Let's begin with the target, a (d)CMP kinase from Actinomycetes, an enzyme that moves a phosphate group from ATP onto CMP or dCMP.

The target's sequence, possibly one domain of the whole protein, is: MIGRVLAAPPRLGAVRLVAIDGPSGAGKSTVAAQLAADLREQGVSTAVVPTDHFATWTDPVAWWPRLVEGVLDPLAANRPGGYKQMIWADGIPRPGDLITVGVPEVLIVEGVSAGRRSVQHRISLLVWAECADPGTRLARSVARDGEASRAELSRWQAFETGWFAVDGTRERADVRVRS

The binder is a nanobody, a single antibody domain that reaches its target mainly through three loops, CDR1, CDR2 and CDR3. The starting sequence, our first parent sequence, is: QVQLQESGGGLVMTGGSLRLSCAVSGRNTDSYNYAWFRQAPGKEREFVSGMDIFYGLLYSADSVKDRFTISRDKTKNTVYLQMNSLKPEDTAVYYCAASRAKSGRLEAFERAKAYWGQGTQVTVSS

Structure prediction before any mutation:
Amino acid sequence: MIGRVLAAPPRLGAVRLVAIDGPSGAGKSTVAAQLAADLREQGVSTAVVPTDHFATWTDPVAWWPRLVEGVLDPLAANRPGGYKQMIWADGIPRPGDLITVGVPEVLIVEGVSAGRRSVQHRISLLVWAECADPGTRLARSVARDGEASRAELSRWQAFETGWFAVDGTRERADVRVRS
Amino acid sequence: QVQLQESGGGLVMTGGSLRLSCAVSGRNTDSYNYAWFRQAPGKEREFVSGMDIFYGLLYSADSVKDRFTISRDKTKNTVYLQMNSLKPEDTAVYYCAASRAKSGRLEAFERAKAYWGQGTQVTVSS
């Protein structure tokens, strides 16, 4: 995968944008962490922006302008990005810390809708992470976020199915990674 | 495990600048997130600025936005806090911290068996 990333032309100014998309619990964060570690080991500066910093149950994909304005547009102009992380306090979303994104050689955006059609022209490589078993995906998400989140996570997975069908994300992927 | 030692504190006038250093020693220092916290007399310790090495992102509290910058020199194994435009309310003991948590927030450092330095006093006079 690292060879595919470095062979692809940058399409976010001088930055190579790698989008790692796929359903919740499909191992997107693991793939992102491994890719970032491999790139850094070769001296390639890399930043990872998880969509979880923006997404909420009440705003599942409409938050995207905040990512564009805070991260993609500044980096395309060779300037550091900035945004406030959305955090969960007692299950209630609220703005958190101010985050600064330097200008890396590679930016990884990982999460649901990271590879959305509307920004495909800025993506150097679109990766689809998948797991065939929805029960396994939900179990992984619950283990990560806690049992109290199970109902919300289940509704989120139903949302994802509709989103991916409309966006065609899996069909547009350059690389598929099965967990 | 890691060991942390702060330096660079002192007395500075309002509007001045100061750079704090945190010398990091031990094993696997590239596997930790690093942060600066501060504690003023009679107040709880509060997050100032942090570095998420796993994501490659920098975090800061709103109160220090555009004034304080965290950085790390990997070759010197030193974490810095550059403090500009200092105000009397910045007077505190500043602590360097290291944790394997994904977040540089105080709660994550407490949950993740964080390592802390002894602190360095910063005093901003009017």

Residues are numbered sequentially along each chain. Every structure and every binding outcome described here was computed, not measured in a laboratory.

The site on the target was largely a set of strand edges: Thr46 to Pro50, Tyr83 to Gln85, and Asp97 to Val101, with Arg40 and His53 contributed by helices. Against it, the starting nanobody laid CDR2 and the framework just after it. The binder's Tyr55, Leu58 and Ser60 paired backbone to backbone with the target's Val48, Thr100 and Leu98, while its Phe54 made a backbone hydrogen bond to Arg40. Binder Leu57 sat against Ile99 and Val101, Tyr59 against Asp97 and Ile99, and Lys65 against Leu98. Binder Asp62 formed a salt bridge with the target's Lys84.

The first mutant carried Gly56Arg in CDR2, and its computed binding went down sharply. Gly56 had only grazed the target's Arg40, Thr46 and Ala47. With arginine there, the model could not settle on a reliable placement, so its new contacts can't be read. A likely reason is that a bulky positive side chain was brought close to the target's own positive Arg40. The parent sequence stayed.

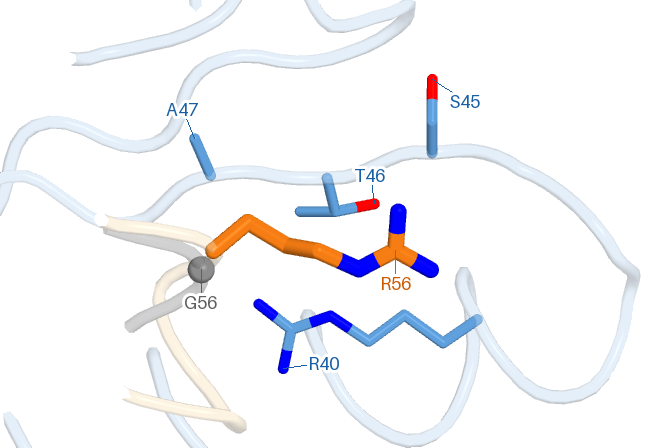
Gly56Arg, laid onto the parent's pose, with the old side chain in gray, the new one in orange and the target's Arg40, Ser45, Thr46 and Ala47 in blue. In every panel, a dashed line is a polar contact in that particular model; only those that persist from model to model count as bonds in the text.

Next came Leu58Phe/Arg105Lys, in CDR2 and CDR3, and this mutant was expected to be a weaker binder. Phe58 kept the backbone pairing with the target's Thr100. At 105, the light contact with the target's Ile87 and Asp97 gave way to an equally light one with Gln85. Perhaps the larger aromatic ring suited position 58 less well than leucine, but the two swaps were not separated. The parent was kept.

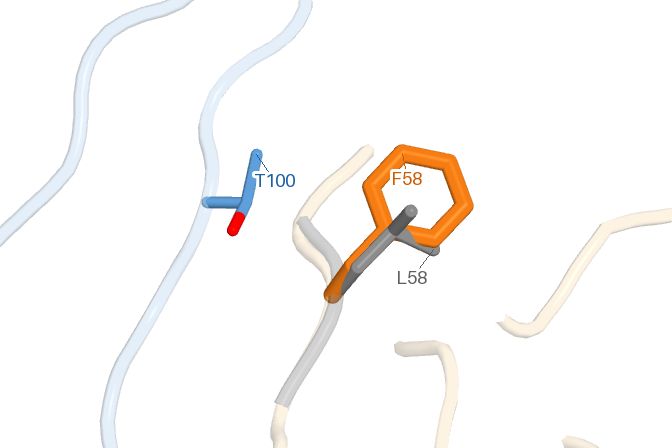
Leu58Phe in close-up, with the target's Thr100.

Ile53Tyr, alone in CDR2, also scored below the parent sequence in the predictions. That is a puzzle, because Ile53 had only brushed the target's Arg40, whereas Tyr53 made a backbone hydrogen bond to it. The contacts don't explain the loss; they show only that one added bond did not guarantee a gain. The parent stood.

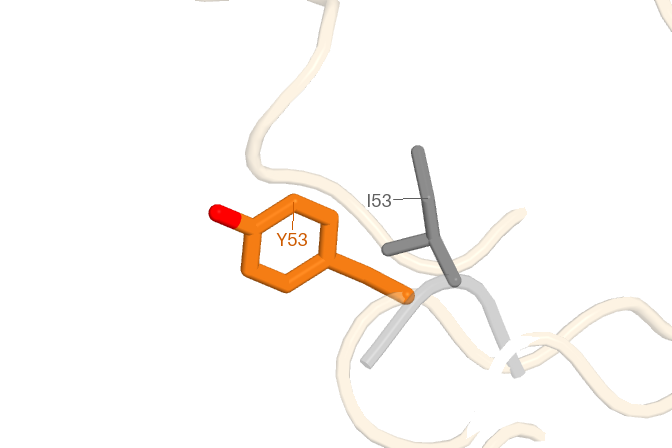
Ile53Tyr in close-up; no target residue is close enough to be drawn.

Then three neighbouring CDR2 swaps went in together, Tyr55Val/Gly56Asp/Leu58Ala, and computed binding fell a long way. In the parent, Tyr55 paired with the target's Val48 and lay on Val48 and Pro50, and Leu58 paired with Thr100. None of this could be confirmed in the mutant, whose modelled placement was unreliable. Alanine's loss of greasy bulk at 58 may have contributed, though no single swap can be blamed. The parent sequence carried on.

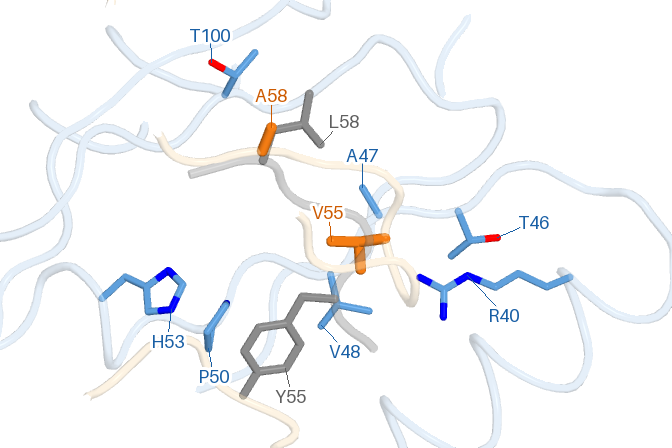
Tyr55Val and Leu58Ala, laid onto the parent's pose, with the target's Arg40, Thr46, Ala47, Val48, Pro50, His53 and Thr100.

Gly56Asp was then tried by itself, and predicted binding was essentially unchanged. Asp56 rested against the target's Ala47, and the binder's framework Phe47 now leaned on the target's Asp97. Aspartate is small, and its negative charge is compatible with nearby Arg40, which may be why it was tolerated where arginine was not. With no clear gain, the swap was not carried forward.

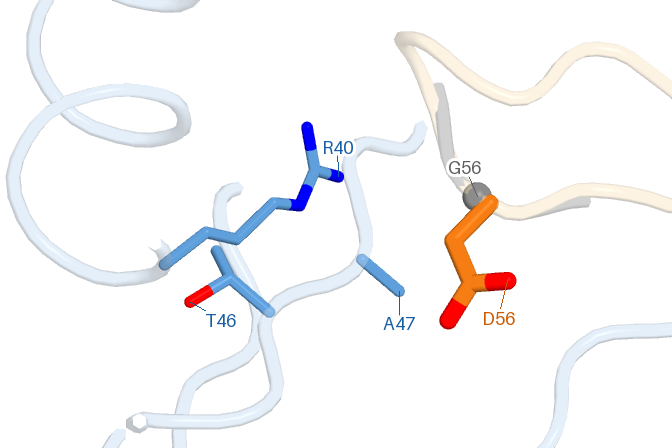
Gly56Asp in close-up, with the target's Arg40, Thr46 and Ala47.

The mutant Leu57Val/Leu58Gln/Arg105Lys was predicted to bind far more weakly than the parent sequence. Leu57 had covered the target's Ile99 and Val101, beside the Leu58 pairing with Thr100, and the model no longer placed the binder with confidence. A plausible cause is less greasy surface, with valine smaller and glutamine polar, but the three swaps came as a set. The parent remained.

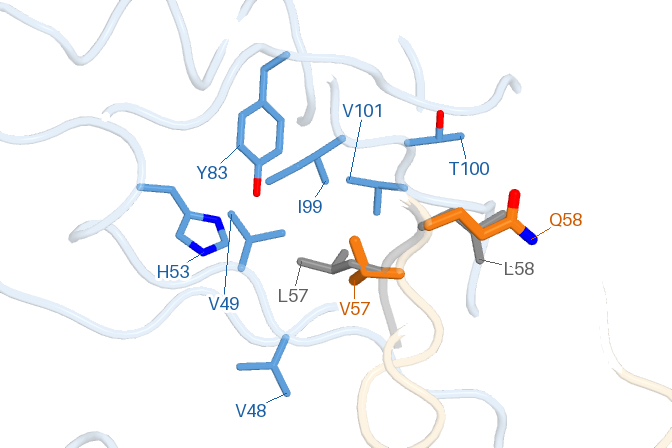
Leu57Val and Leu58Gln, laid onto the parent's pose, with the target's Val48, Val49, His53, Tyr83, Ile99, Thr100 and Val101.

Phe54Ile/Leu58Met/Tyr59Glu, all in CDR2, scored far below the parent in computed binding. The parent's Phe54 bond to Arg40, Leu58 pairing with Thr100 and Tyr59 contact with Asp97 and Ile99 could not be recovered in a dependable pose. Glutamate at 59 would have set a negative charge near the target's negative Asp97, a likely source of trouble, though not an isolated one. The parent was retained.

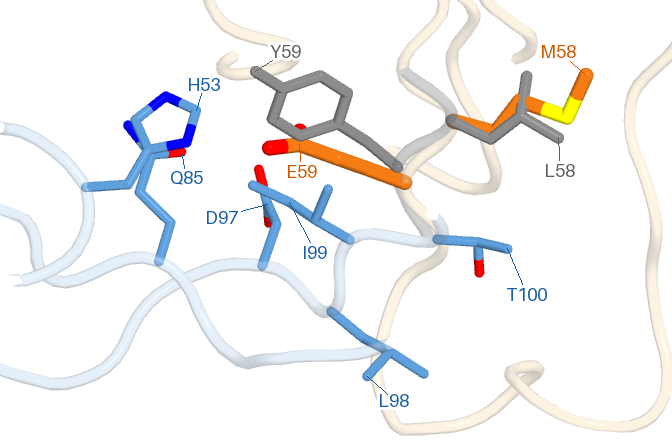
Leu58Met and Tyr59Glu, laid onto the parent's pose, with the target's His53, Gln85, Asp97, Leu98, Ile99 and Thr100.

With Leu58Thr/Ser99Thr/Lys102Arg, computed binding again dropped steeply. Ser99 and Lys102, in CDR3, had no lasting contact with the target, while Leu58 paired with Thr100. The mutant's pose was too uncertain to compare. Threonine is smaller and more polar than leucine, which may have hurt at 58, but the CDR3 swaps can't be cleared. No change was adopted.

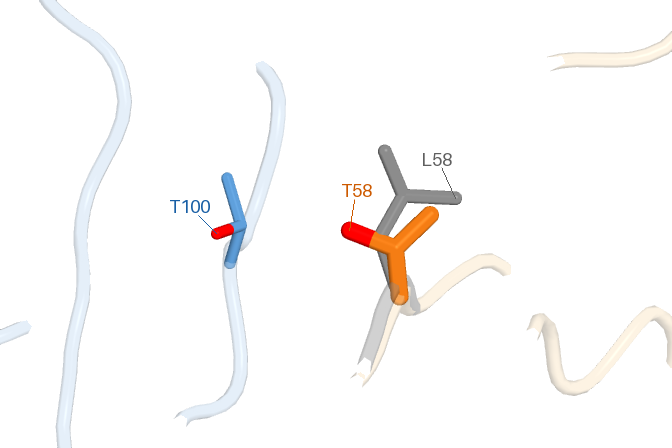
Leu58Thr in close-up, with the target's Thr100.

Tyr55Phe/Leu57Val/Tyr59Phe looked gentle, yet the mutant was expected to be a much weaker binder. These positions had covered Val48 and Pro50, Ile99 and Val101, and Asp97 and Ile99 on the target, and the model lost its grip on the arrangement. Valine's smaller greasy side chain at 57 may be part of the reason; the combination doesn't tell us how much. The parent sequence held.

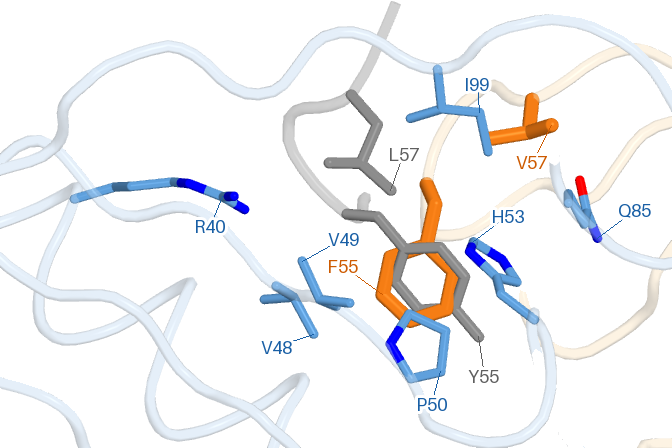
Tyr55Phe and Leu57Val in close-up, with the target's Arg40, Val48, Val49, Pro50, His53, Gln85 and Ile99.

Ser103Gly, a single CDR3 swap, sent computed binding up. Neither serine nor glycine touched the target steadily, but the binder's Ile53, over in CDR2, gained a backbone hydrogen bond to Arg40. Glycine's flexibility may have let the loop settle differently, an indirect effect at best. This mutant became the new parent sequence.

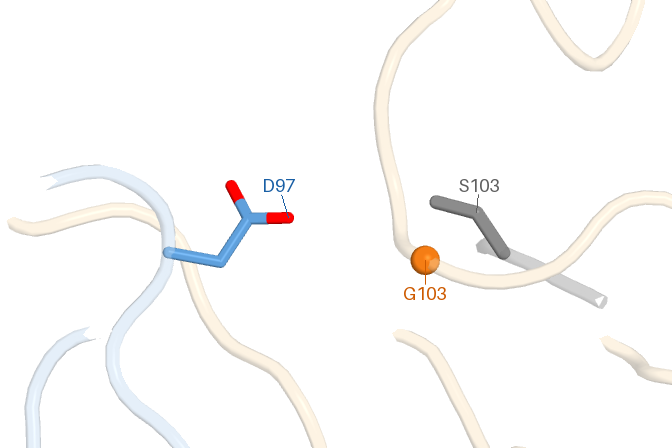
Ser103Gly in close-up, with the target's Asp97.

On that background, Asn33Ser/Arg111Lys left predicted binding about where it was. Position 33 lies in CDR1 and 111 in CDR3, and neither residue had a steady target contact before or after. Both swaps keep the general character of the side chain, polar in one case and positive in the other, which fits the flat result. The Gly103 parent went forward unaltered.

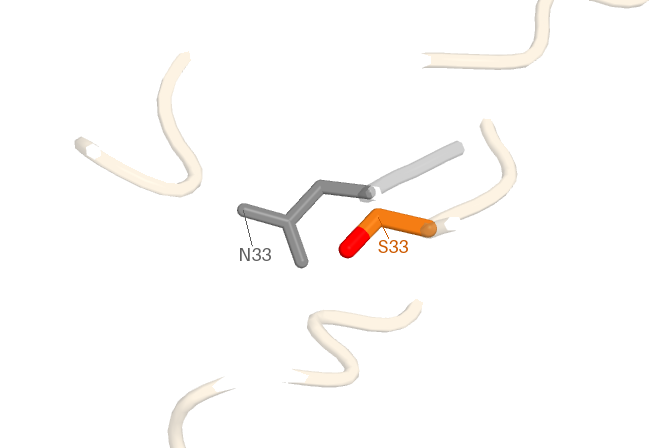
Asn33Ser in close-up; no target residue is close enough to be drawn.

Tyr55Phe/Leu57Pro/Leu58Arg took computed binding far down. The parent's Tyr55 now also touched the target's His53, in addition to its Val48 and Pro50 contacts, but no trustworthy pose was left to show what survived. Rigid proline in the middle of a backbone-paired stretch could well have been disruptive, though it was not tested alone. The parent was unchanged.

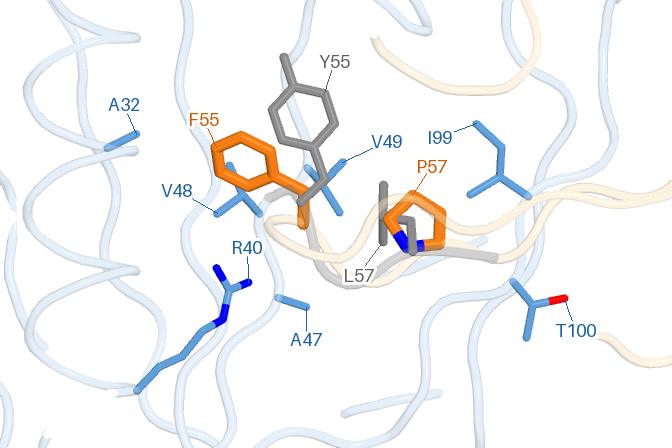
Tyr55Phe and Leu57Pro, laid onto the parent's pose, with the target's Ala32, Arg40, Ala47, Val48, Val49, Ile99 and Thr100.

Lys102Pro/Ala108Asp, both in CDR3, produced another mutant with much weaker predicted binding. None of the residues involved, old or new, held a steady contact with the target, so the contacts don't account for the drop. Proline may have stiffened the loop, but that is only a guess. The parent stayed in place.

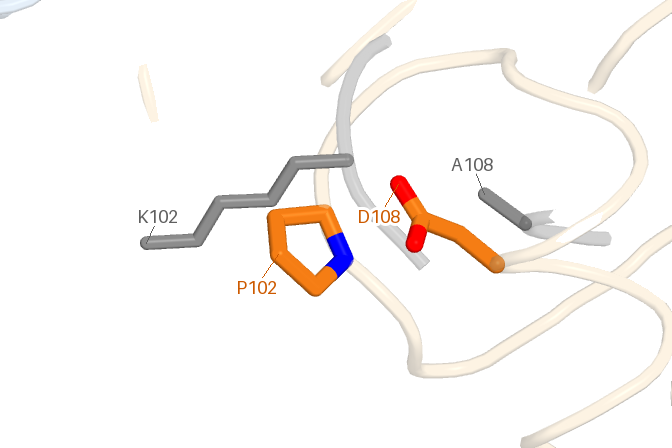
Lys102Pro and Ala108Asp in close-up; no target residue is close enough to be drawn.

Ser99Leu, on its own in CDR3, scored below the parent in the predictions. Leu99 did not touch the target steadily, but the binder's Arg105 shifted partners, forming a salt bridge with the target's Asp52 while coming near its Arg144. Repulsion between those two positive charges may have offset the new bridge. Ser99 was kept.

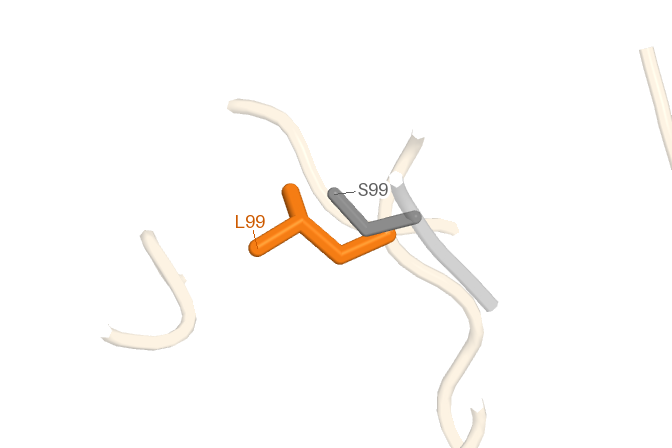
Ser99Leu in close-up; no target residue is close enough to be drawn.

Tyr55Thr/Ala101Lys/Glu107Ser was expected to be a stronger binder than the parent sequence. Thr55 kept the backbone pairing and contact with Val48 and added a backbone hydrogen bond to Arg40, but gave up Pro50 and His53. Positions 101 and 107, in CDR3, had no steady target contact either way. The extra bond may have helped, though the three swaps can't be ranked. All three joined Gly103 in the new parent.

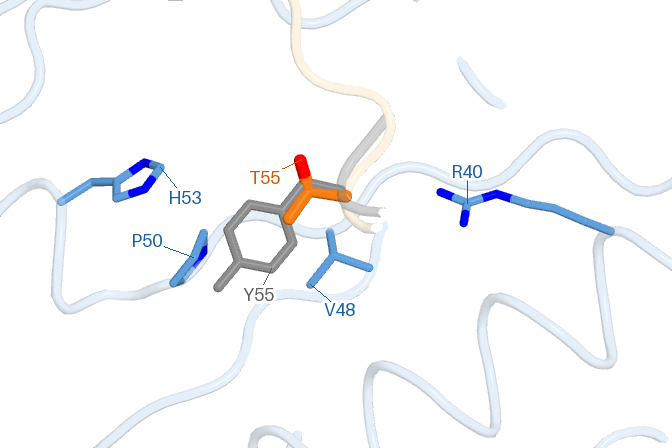
Tyr55Thr in close-up, with the target's Arg40, Val48, Pro50 and His53.

Asn33Ser/Thr55Leu raised computed binding once more. Leu55 held on to the Val48 pairing and regained contact with Pro50, while threonine's bond to Arg40 was no longer seen. Ser33 still had no steady target contact. Greasy leucine suits the apolar Val48 and Pro50, a reasonable explanation, but the pair was not split on this background. Both swaps were carried forward.

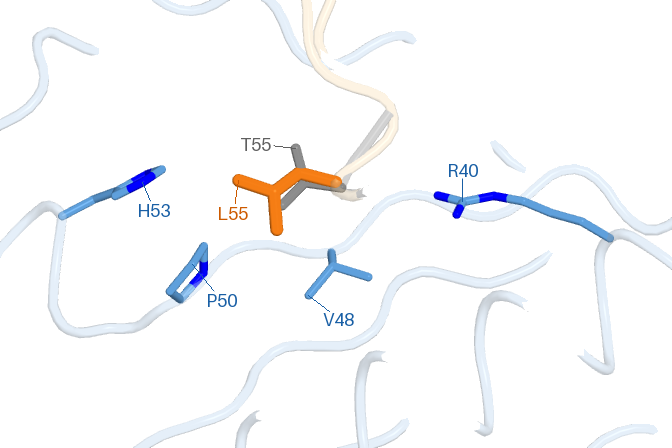
Thr55Leu in close-up, with the target's Arg40, Val48, Pro50 and His53.

That last mutant was the best overall, with predicted binding far above the starting design. It combined Asn33Ser, Tyr55Leu, Ala101Lys, Ser103Gly and Glu107Ser, and its sequence is: QVQLQESGGGLVMTGGSLRLSCAVSGRNTDSYSYAWFRQAPGKEREFVSGMDIFLGLLYSADSVKDRFTISRDKTKNTVYLQMNSLKPEDTAVYYCAASRKKGGRLSAFERAKAYWGQGTQVTVSS

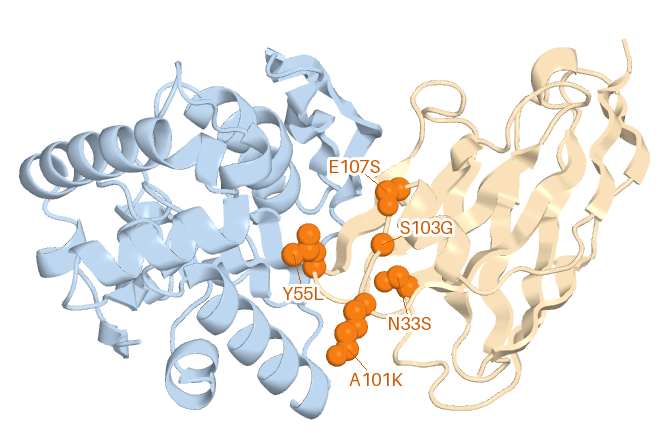
The whole final complex, with the target in pale blue, the binder in pale orange and the side chains that differ from the start as orange spheres.

So what does this target want from a binder? The predictions favor a CDR2 that pairs along the target's strands and offers greasy side chains. Leucine at 58 is the safest choice: every mutant that replaced it fell, although always alongside other swaps. Leucine at 57 and tyrosine at 59 have similar, equally entangled support. Position 55 is more forgiving. Tyrosine and threonine both worked there, and leucine sat in the best design.

At 56, keep glycine or perhaps aspartate, and avoid arginine near the target's Arg40. At 53, isoleucine was preferred to tyrosine. The framework's Asp62, facing Lys84, and Lys65, resting on Leu98, were never varied, so they are sensible to keep but unproven. In CDR3, Arg105 ended in a salt bridge with the target's Asp97, which favors a positive charge there. Finally, don't treat residues without contacts as free to change: Ser103Gly helped on its own, and Ser99Leu hurt on its own.